Target, a ChsH2 rubredoxin-like zinc ribbon domain-containing protein from Nitrososphaerota: MNFESELAQGKFFIPECTVCEKIVWPPAEFCNNCMGTVSLKKGDFMGKILEYSVHNEAYFCIVEIENTFRIMAKISEKPHIGQDVKISKCGINNGNYFFQVN

Starting binder, a nanobody: QVQLQESGGGLVQAGGSLRLSCAASGNLSSFLYVGWYRQAPGKEREFVAGILGSRIKYADSVKGRFTISRDNAKNTVYLQMNSLKPEDTAVYYCAAQRRGEPRAYWGQGTQVTVSS

Predicted starting complex, target first:
């Protein structure tokens, strides 16, 4: 199962080492801690907004996922620092990952 | 775009040695990570040995018996396997990954069979 092929279908799975159980981010097929293989973990992952900005009337935020790694995501309503969010939409556009949270 | 091809597998008696080779069709020096994995019948693929930059790691089950090396000039990764045991019987796969790329390259595998 390939992280990018799932993301392109709108499915967000977190890469996790099958041996040491560390989250592997940025995505890779091999753990940079123990070189074990990586599997995709499905779950109801929690995100927290660390910061946000406005660009062209859209809100963009830095979201910390599972207290482990950070992504950039869009949000439709004005966010608050510390706000809890979940991934509502994701994919790949022109080779770039995109995320939307609510 | 890059192909990996394993060779050097075969049948060997317990206590014997084999050297696996993994030939890359492209420039091996471009790969930050190279490694060997194995899969026995009915089991999941497991890590054997790997080189990540300057770091080398081995699975506990093969430490002291197996040695991974890479020769960038020959575009080849090696796995020297000594003191082979029947539990080392598996299909061995070569793998490689470039810095910043989430997708890895895998070989087709080579069978190693260790008889008692």
């Amino acid at each position: 199962m390939n992280f990018e092929s799932e993301l392109a279908q709108g499915k967000f799975f977190i890469p996790e080492c099958t041996v040491c159980e560390k989250i592997v981010w940025p995505p890779a097929e091999f753990c940079n801690n123990c070189m074990g293989t990586v599997s995709l973990k499905k779950g109801d992952f929690m995100g927290k907004i660390l910061e946000y900005s406005v660009h062209n009337e859209a809100y963009f935020c830095i979201v910390e996922i599972e207290n482990t790694f950070r992504i950039m995501a869009k949000i439709s309503e004005k966010p608050h620092i510390g706000q809890d969010v979940k991934i509502s939409k994701c994919g790949i556009n022109n080779g770039n990952y995109f995320f939307q949270v609510n | 775009q890059v192909q990996l091809q394993e060779s050097g597998g075969g049948l060997v008696q317990a206590g014997g040695s084999l050297r696996l080779s993994c030939a890359a069709s492209g420039n091996l020096s471009s790969f930050l990570y190279v490694g060997w994995y194995r899969q026995a019948p009915g089991k999941e693929r497991e890590f054997v040995a790997g080189i990540l930059g300057s770091r080398i790691k081995y699975a506990d089950s093969v430490k002291g018996r197996f040695t991974i090396s890479r020769d960038n000039a020959k575009n080849t990764v090696y796995l020297q396997m000594n003191s082979l045991k029947p539990e080392d019987t598996a299909v061995y796969y070569c793998a490689a990954q470039r810095r910043g790329e989430p997708r890895a390259y895998w070989g087709q595998g080579t069978q190693v069979t260790v008889s008692s």

The target site is mostly loop: Asn2, Pro27 through Phe30, Asn32 through Met35, and Thr37, joined by helical Glu4 and Tyr97 on a strand. Residues are numbered sequentially along each chain, without an antibody numbering scheme. Every structure and binding effect here comes from computation, not experiment. The starting nanobody has no reliably modelled position on the target.

## Trial 1

Tyr33→Leu in CDR1, Gly50→Met and Arg55→Ser in CDR2, and Pro102→Gly in CDR3 together decrease predicted affinity. Neither version docks convincingly, so no contact explains the loss.

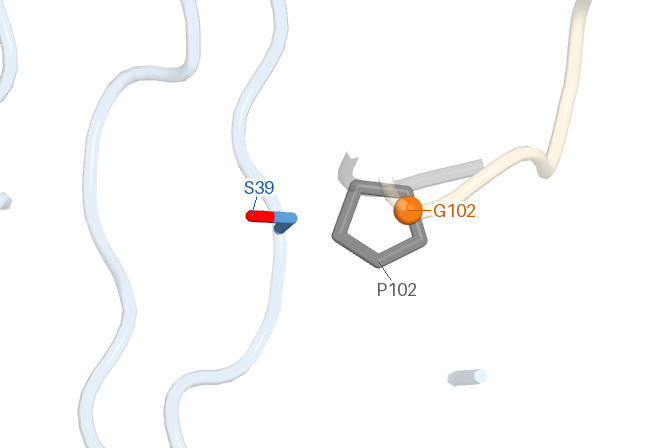
Pro102→Gly near target Ser39, with the old binder overlaid on the new pose; old side chains are gray, new ones orange and target residues blue. In every panel, a dashed line is a polar contact in that particular model; some don't hold up in repeat predictions, and the text doesn't count them.

## Trial 2

Ala104→Leu, in CDR3 of the starting design, is predicted to weaken binding. The larger hydrophobic side chain leaves the nanobody's placement uncertain.

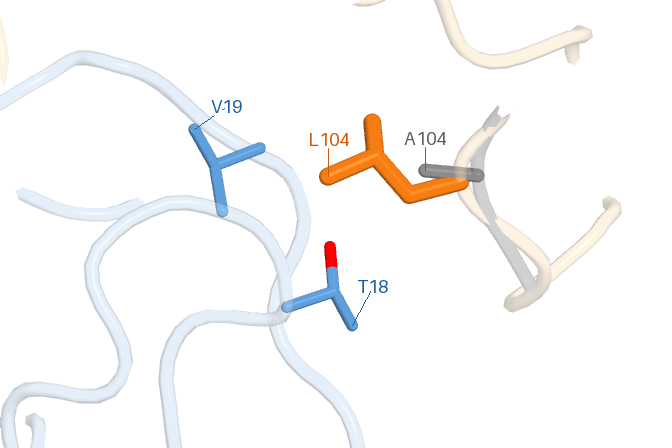
Ala104→Leu near target Thr18 and Val19, with the old binder overlaid on the new pose.

## Trial 3

For Gly50→Val in CDR2, the predicted effect is negative. Valine adds a branched side chain where there was none, but the model is too uncertain to show why that hurts.

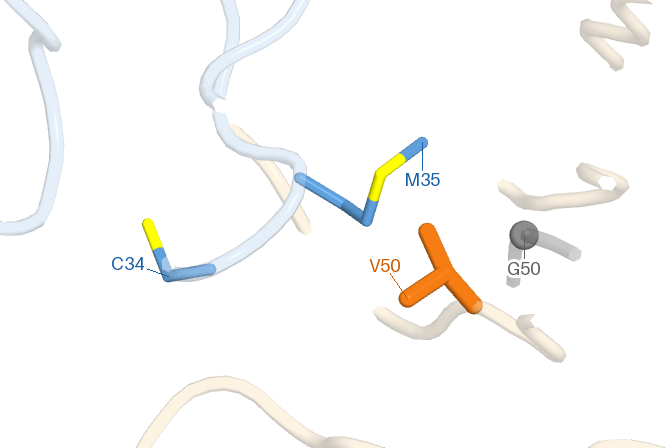
Gly50→Val beside target Cys34 and Met35.

## Trial 4

With Ala104→Arg, predicted affinity decreases. A long, positively charged side chain in CDR3 brings no dependable contacts.

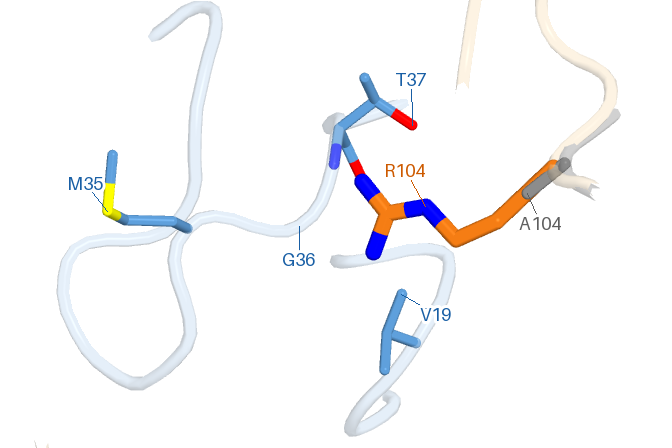
Ala104→Arg near target Val19, Met35 and Thr37, with the old binder overlaid on the new pose.

## Trial 5

Ala104→Asn is also predicted to weaken binding. The neutral amide offers hydrogen bonding, yet the complex remains ill-defined.

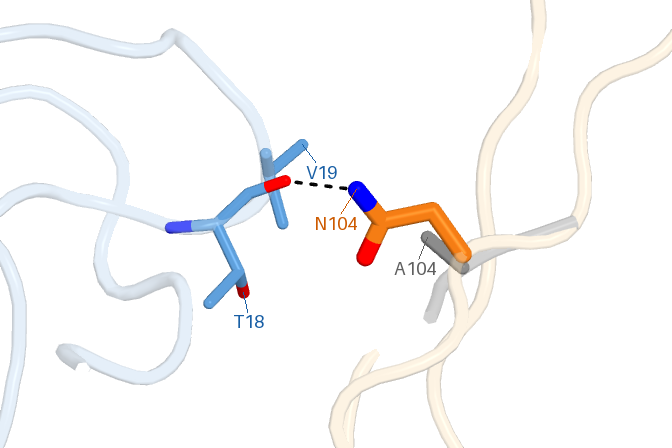
Ala104→Asn near target Thr18 and Val19, with the old binder overlaid on the new pose.

## Trial 6

Arg55→Tyr in CDR2, combined with Gln97→Leu, Pro102→Ile and Ala104→Ile in CDR3, has a negative predicted effect. The loops become more hydrophobic without finding a definite place to sit.

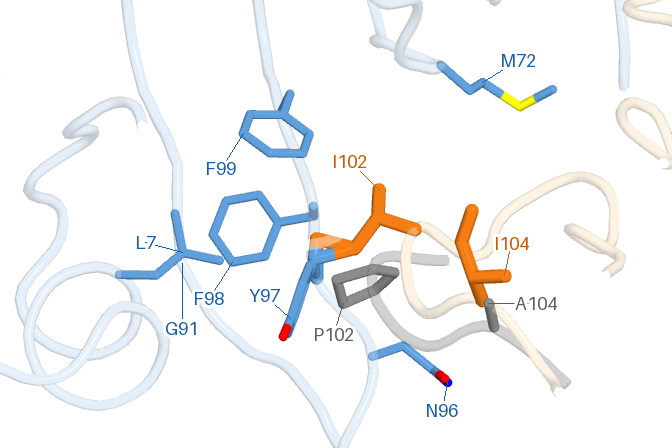
Pro102→Ile and Ala104→Ile near target Leu7, Met72 and Tyr97, with the old binder overlaid on the new pose.

## Trial 7

Ile51→Val in CDR2 leaves predicted affinity about the same. Trimming one carbon does not settle the docking, and the starting sequence remains the best design so far.

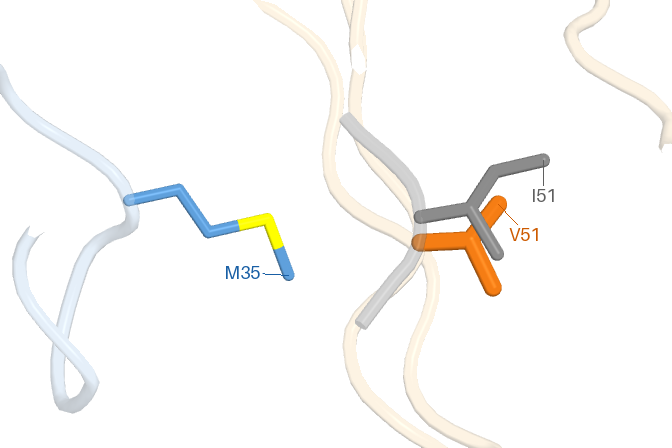
Ile51→Val beside target Met35.

## Trial 8

Ala104→His decreases predicted affinity, again without a trustworthy pose. Hydrophobic, charged, polar and aromatic replacements all fare worse than alanine, suggesting that size is the problem.

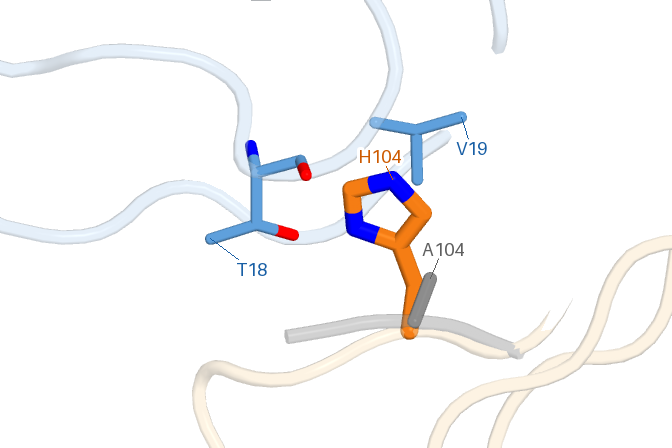
Ala104→His near target Thr18 and Val19, with the old binder overlaid on the new pose.

## Trial 9

Gln97→Glu in CDR3 increases predicted affinity sharply, making this the best design so far. The nanobody now adopts a well-defined pose. Its Glu97 lies against target Ala28, Glu29 and Phe30 and hydrogen bonds to the backbone of Glu29.

Glutamine and glutamate have nearly the same shape, but a carboxylate is the stronger hydrogen bond acceptor. That may let it anchor the target loop through its backbone, even though Glu29 is itself acidic.

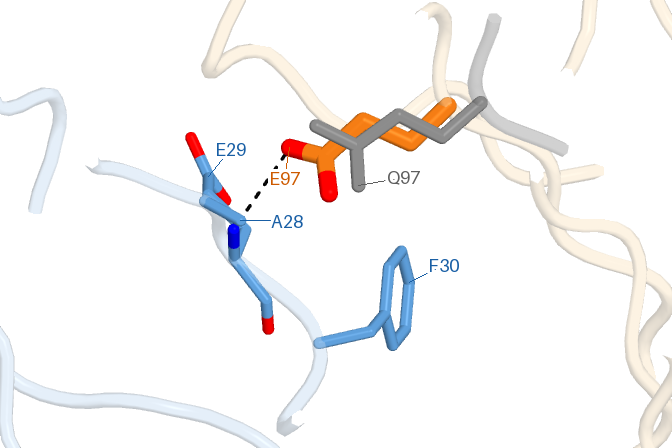
Gln97→Glu against target Ala28, Glu29 and Phe30.

## Trial 10

Tyr33→Leu, added to the Glu97 design, is predicted to weaken binding greatly. The CDR1 tyrosine rests on target Phe30 and Met35, and with leucine the defined pose is lost. A flat ring probably covers these two hydrophobic side chains better than a branched chain does.

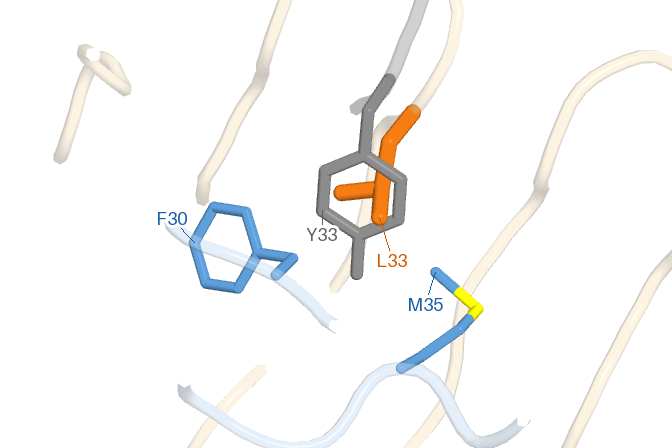
Tyr33→Leu beside target Phe30 and Met35.

## Trial 11

Predicted affinity decreases with Tyr33→Val in CDR1, Ile51→Phe and Leu52→Val in CDR2, and Gly100→Leu in CDR3. Binder Val33 still reaches target Phe30 and Met35, so a ring is not essential for docking in this combination. Binder position 52 shifts from target Asn32 to Met35, while positions 51 and 100 lose their faint contacts with target Met35 and Glu4, respectively.

Nearby, binder Arg55 loses its hydrogen bond to the target's Asn32 backbone. Binder Lys57 leaves target Cys34 and bonds to the backbone of Asn32 and Asn33. No single mutation can be blamed.

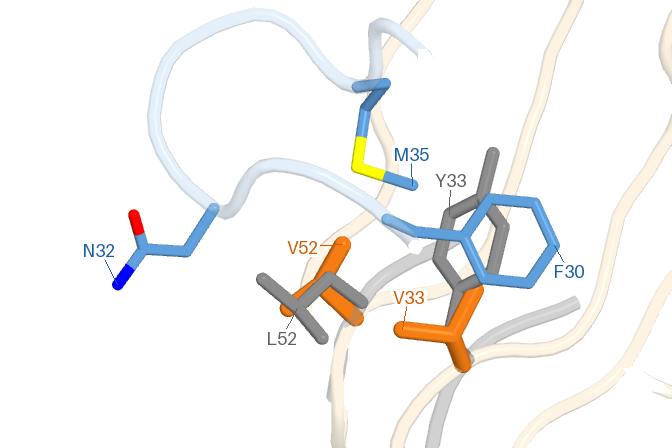
Tyr33→Val and Leu52→Val with target Phe30, Asn32 and Met35.

## Trial 12

The predicted effect of Gly50→Leu is strongly negative. The glycine just grazes target Met35, and with leucine the nanobody no longer docks reliably. Given the earlier valine result, there may be little room for a side chain here.

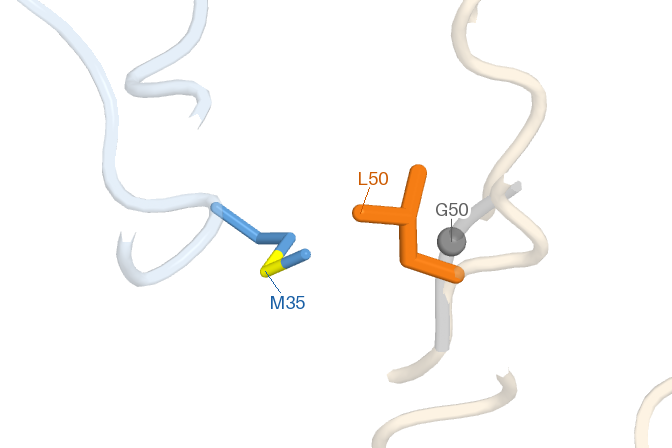
Gly50→Leu beside target Met35.

## Trial 13

Tyr33→Phe in CDR1, Lys57→Arg in CDR2, and Arg103→Lys and Ala104→Gly in CDR3 are together predicted to strengthen binding. All four join Glu97 in the best design so far.

Binder Phe33 keeps the ring contacts with target Phe30 and Met35 without the hydroxyl. Binder Arg57 lies along target Cys34 and Met35, as lysine did, and adds a hydrogen bond to the Cys34 backbone, a natural job for its guanidinium group. Binder Gly104 trades alanine's packing against target Glu29 and Phe30 for a hydrogen bond from its own backbone to Glu29. Binder position 103 only brushes target Asn2 and Glu29 either way. The new hydrogen bonds plausibly help, but no mutation's share is isolated.

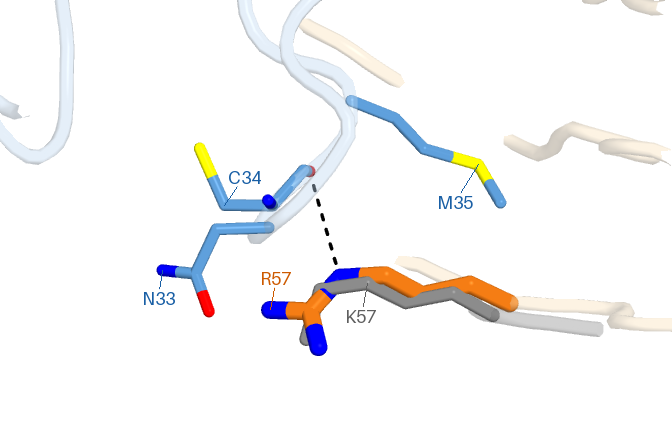
Lys57→Arg alongside target Asn33, Cys34 and Met35.

## Trial 14

Ala96→Val in CDR3 makes little difference to predicted affinity and is not kept. Both side chains make only marginal contact with target Phe30, so the extra bulk apparently goes unused.

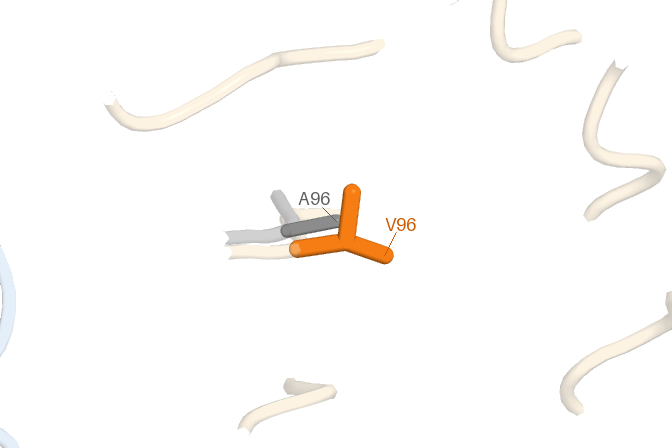
Ala96→Val, with no target residue close enough to draw.

## Trial 15

With Pro102→Arg, predicted affinity decreases steeply. The binder's proline packs against target Glu4 and Pro27, and its backbone hydrogen bonds to Asn2. Arginine keeps all of this and adds a salt bridge to target Glu4 and a hydrogen bond to target Tyr97.

The contacts therefore do not explain the loss. Perhaps proline's rigid ring holds CDR3 in a useful shape, which the extra bonds cannot make up for.

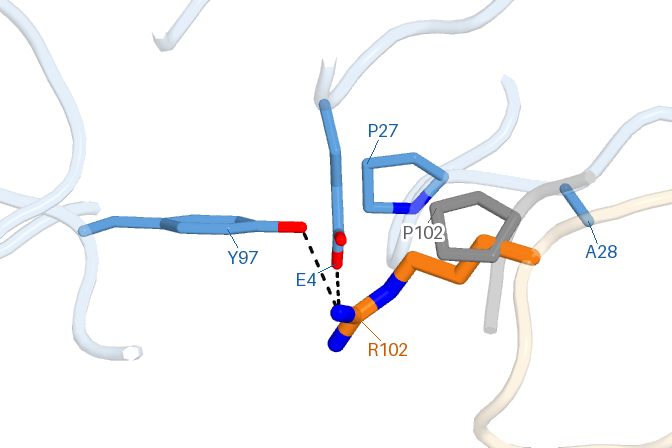
Pro102→Arg among target Glu4, Pro27, Ala28 and Tyr97.

## Trial 16

Gly50→Trp and Ile51→Met in CDR2, with Glu97→Phe and Lys103→Arg in CDR3, are predicted to weaken binding severely. The model can no longer place the nanobody with confidence. Phenylalanine cannot make glutamate's hydrogen bond to target Glu29, and tryptophan may crowd target Met35. Either could matter, but the four effects cannot be separated.

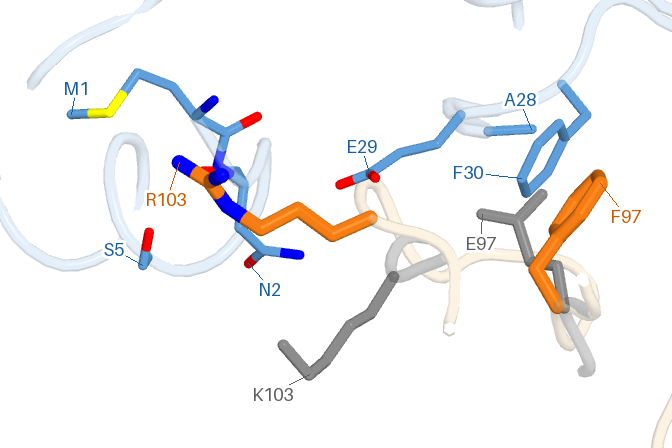
Glu97→Phe and Lys103→Arg near target Asn2, Glu29 and Phe30, with the variant overlaid on the earlier pose.

## Trial 17

Ile51→Tyr has a large negative predicted effect. The isoleucine only skims target Met35, and tyrosine makes no consistent target contact, but its neighbors change. Binder Arg55 loses its hydrogen bonds to the backbone of target Asn32 and Asn33. Binder Arg57 gains one to the Asn33 backbone but stops packing against Cys34.

A bulky ring at 51 may reshape CDR2, which would also fit the disturbance that accompanies phenylalanine in trial 11.

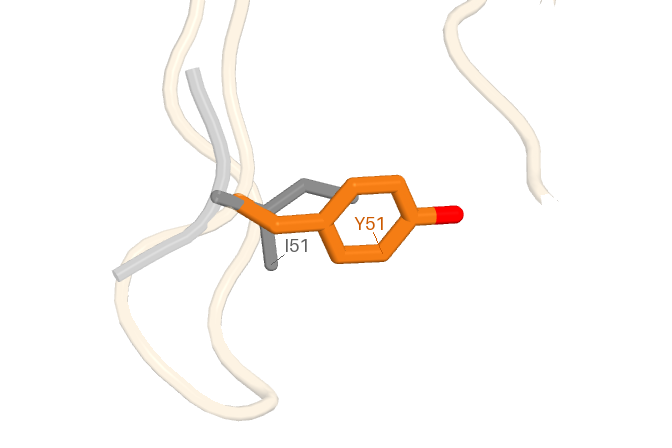
Ile51→Tyr, with no target residue close enough to draw.

## Trial 18

Phe33→Tyr in CDR1, Leu52→Ala and Arg57→Thr in CDR2, and Glu97→Trp in CDR3 greatly decrease predicted affinity. No reliable pose remains. Tyrosine at 33 is compatible with docking in trial 9, so the likelier causes are the missing carboxylate near target Glu29 and the shorter side chains facing target Asn32, Cys34 and Met35.

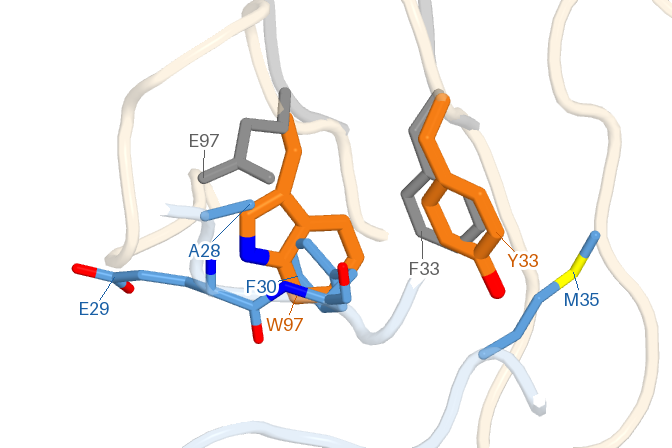
Glu97→Trp and Phe33→Tyr near target Ala28, Glu29, Phe30 and Met35, with the variant overlaid on the earlier pose.

## What this target wants

The best design overall comes from trial 13 and carries Tyr33→Phe, Lys57→Arg, Gln97→Glu, Arg103→Lys and Ala104→Gly. Its interface is confidently modelled, and its predicted affinity is far above the start's.

Final sequence: QVQLQESGGGLVQAGGSLRLSCAASGNLSSFLFVGWYRQAPGKEREFVAGILGSRIRYADSVKGRFTISRDNAKNTVYLQMNSLKPEDTAVYYCAAERRGEPKGYWGQGTQVTVSS

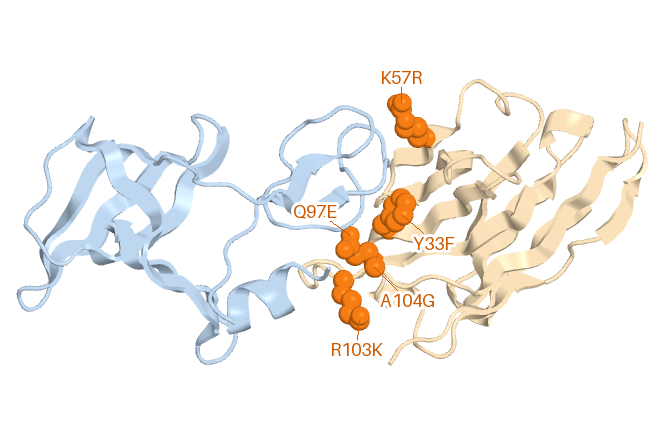
The final complex, with the target pale blue, the binder pale orange and side chains that differ from the start as orange spheres.

The predictions favor a binder that covers target Phe30 and Met35 with hydrophobic side chains and hydrogen bonds to the loop backbone around them. On the nanobody, an aromatic ring at 33 spans both residues. Framework Tyr37 and Trp106, with CDR3 Ala95, also pack against target Phe30, while framework Phe47 meets Met35 and Tyr37 bonds to its backbone. These four supporting residues are never varied.

The clearest polar preference is glutamate at binder position 97, facing the target's Glu29 backbone. Binder arginines at 55 and 57 engage the backbone from target Asn32 to Cys34, with binder Leu52 resting on Asn32.

Elsewhere on the binder, the predictions favor glycine at 50, a modest aliphatic side chain at 51, proline at 102 and a very small residue at 104. They argue against bulk at 50 or 104, a ring at 51, leucine at 33, and giving up Pro102 for a salt bridge.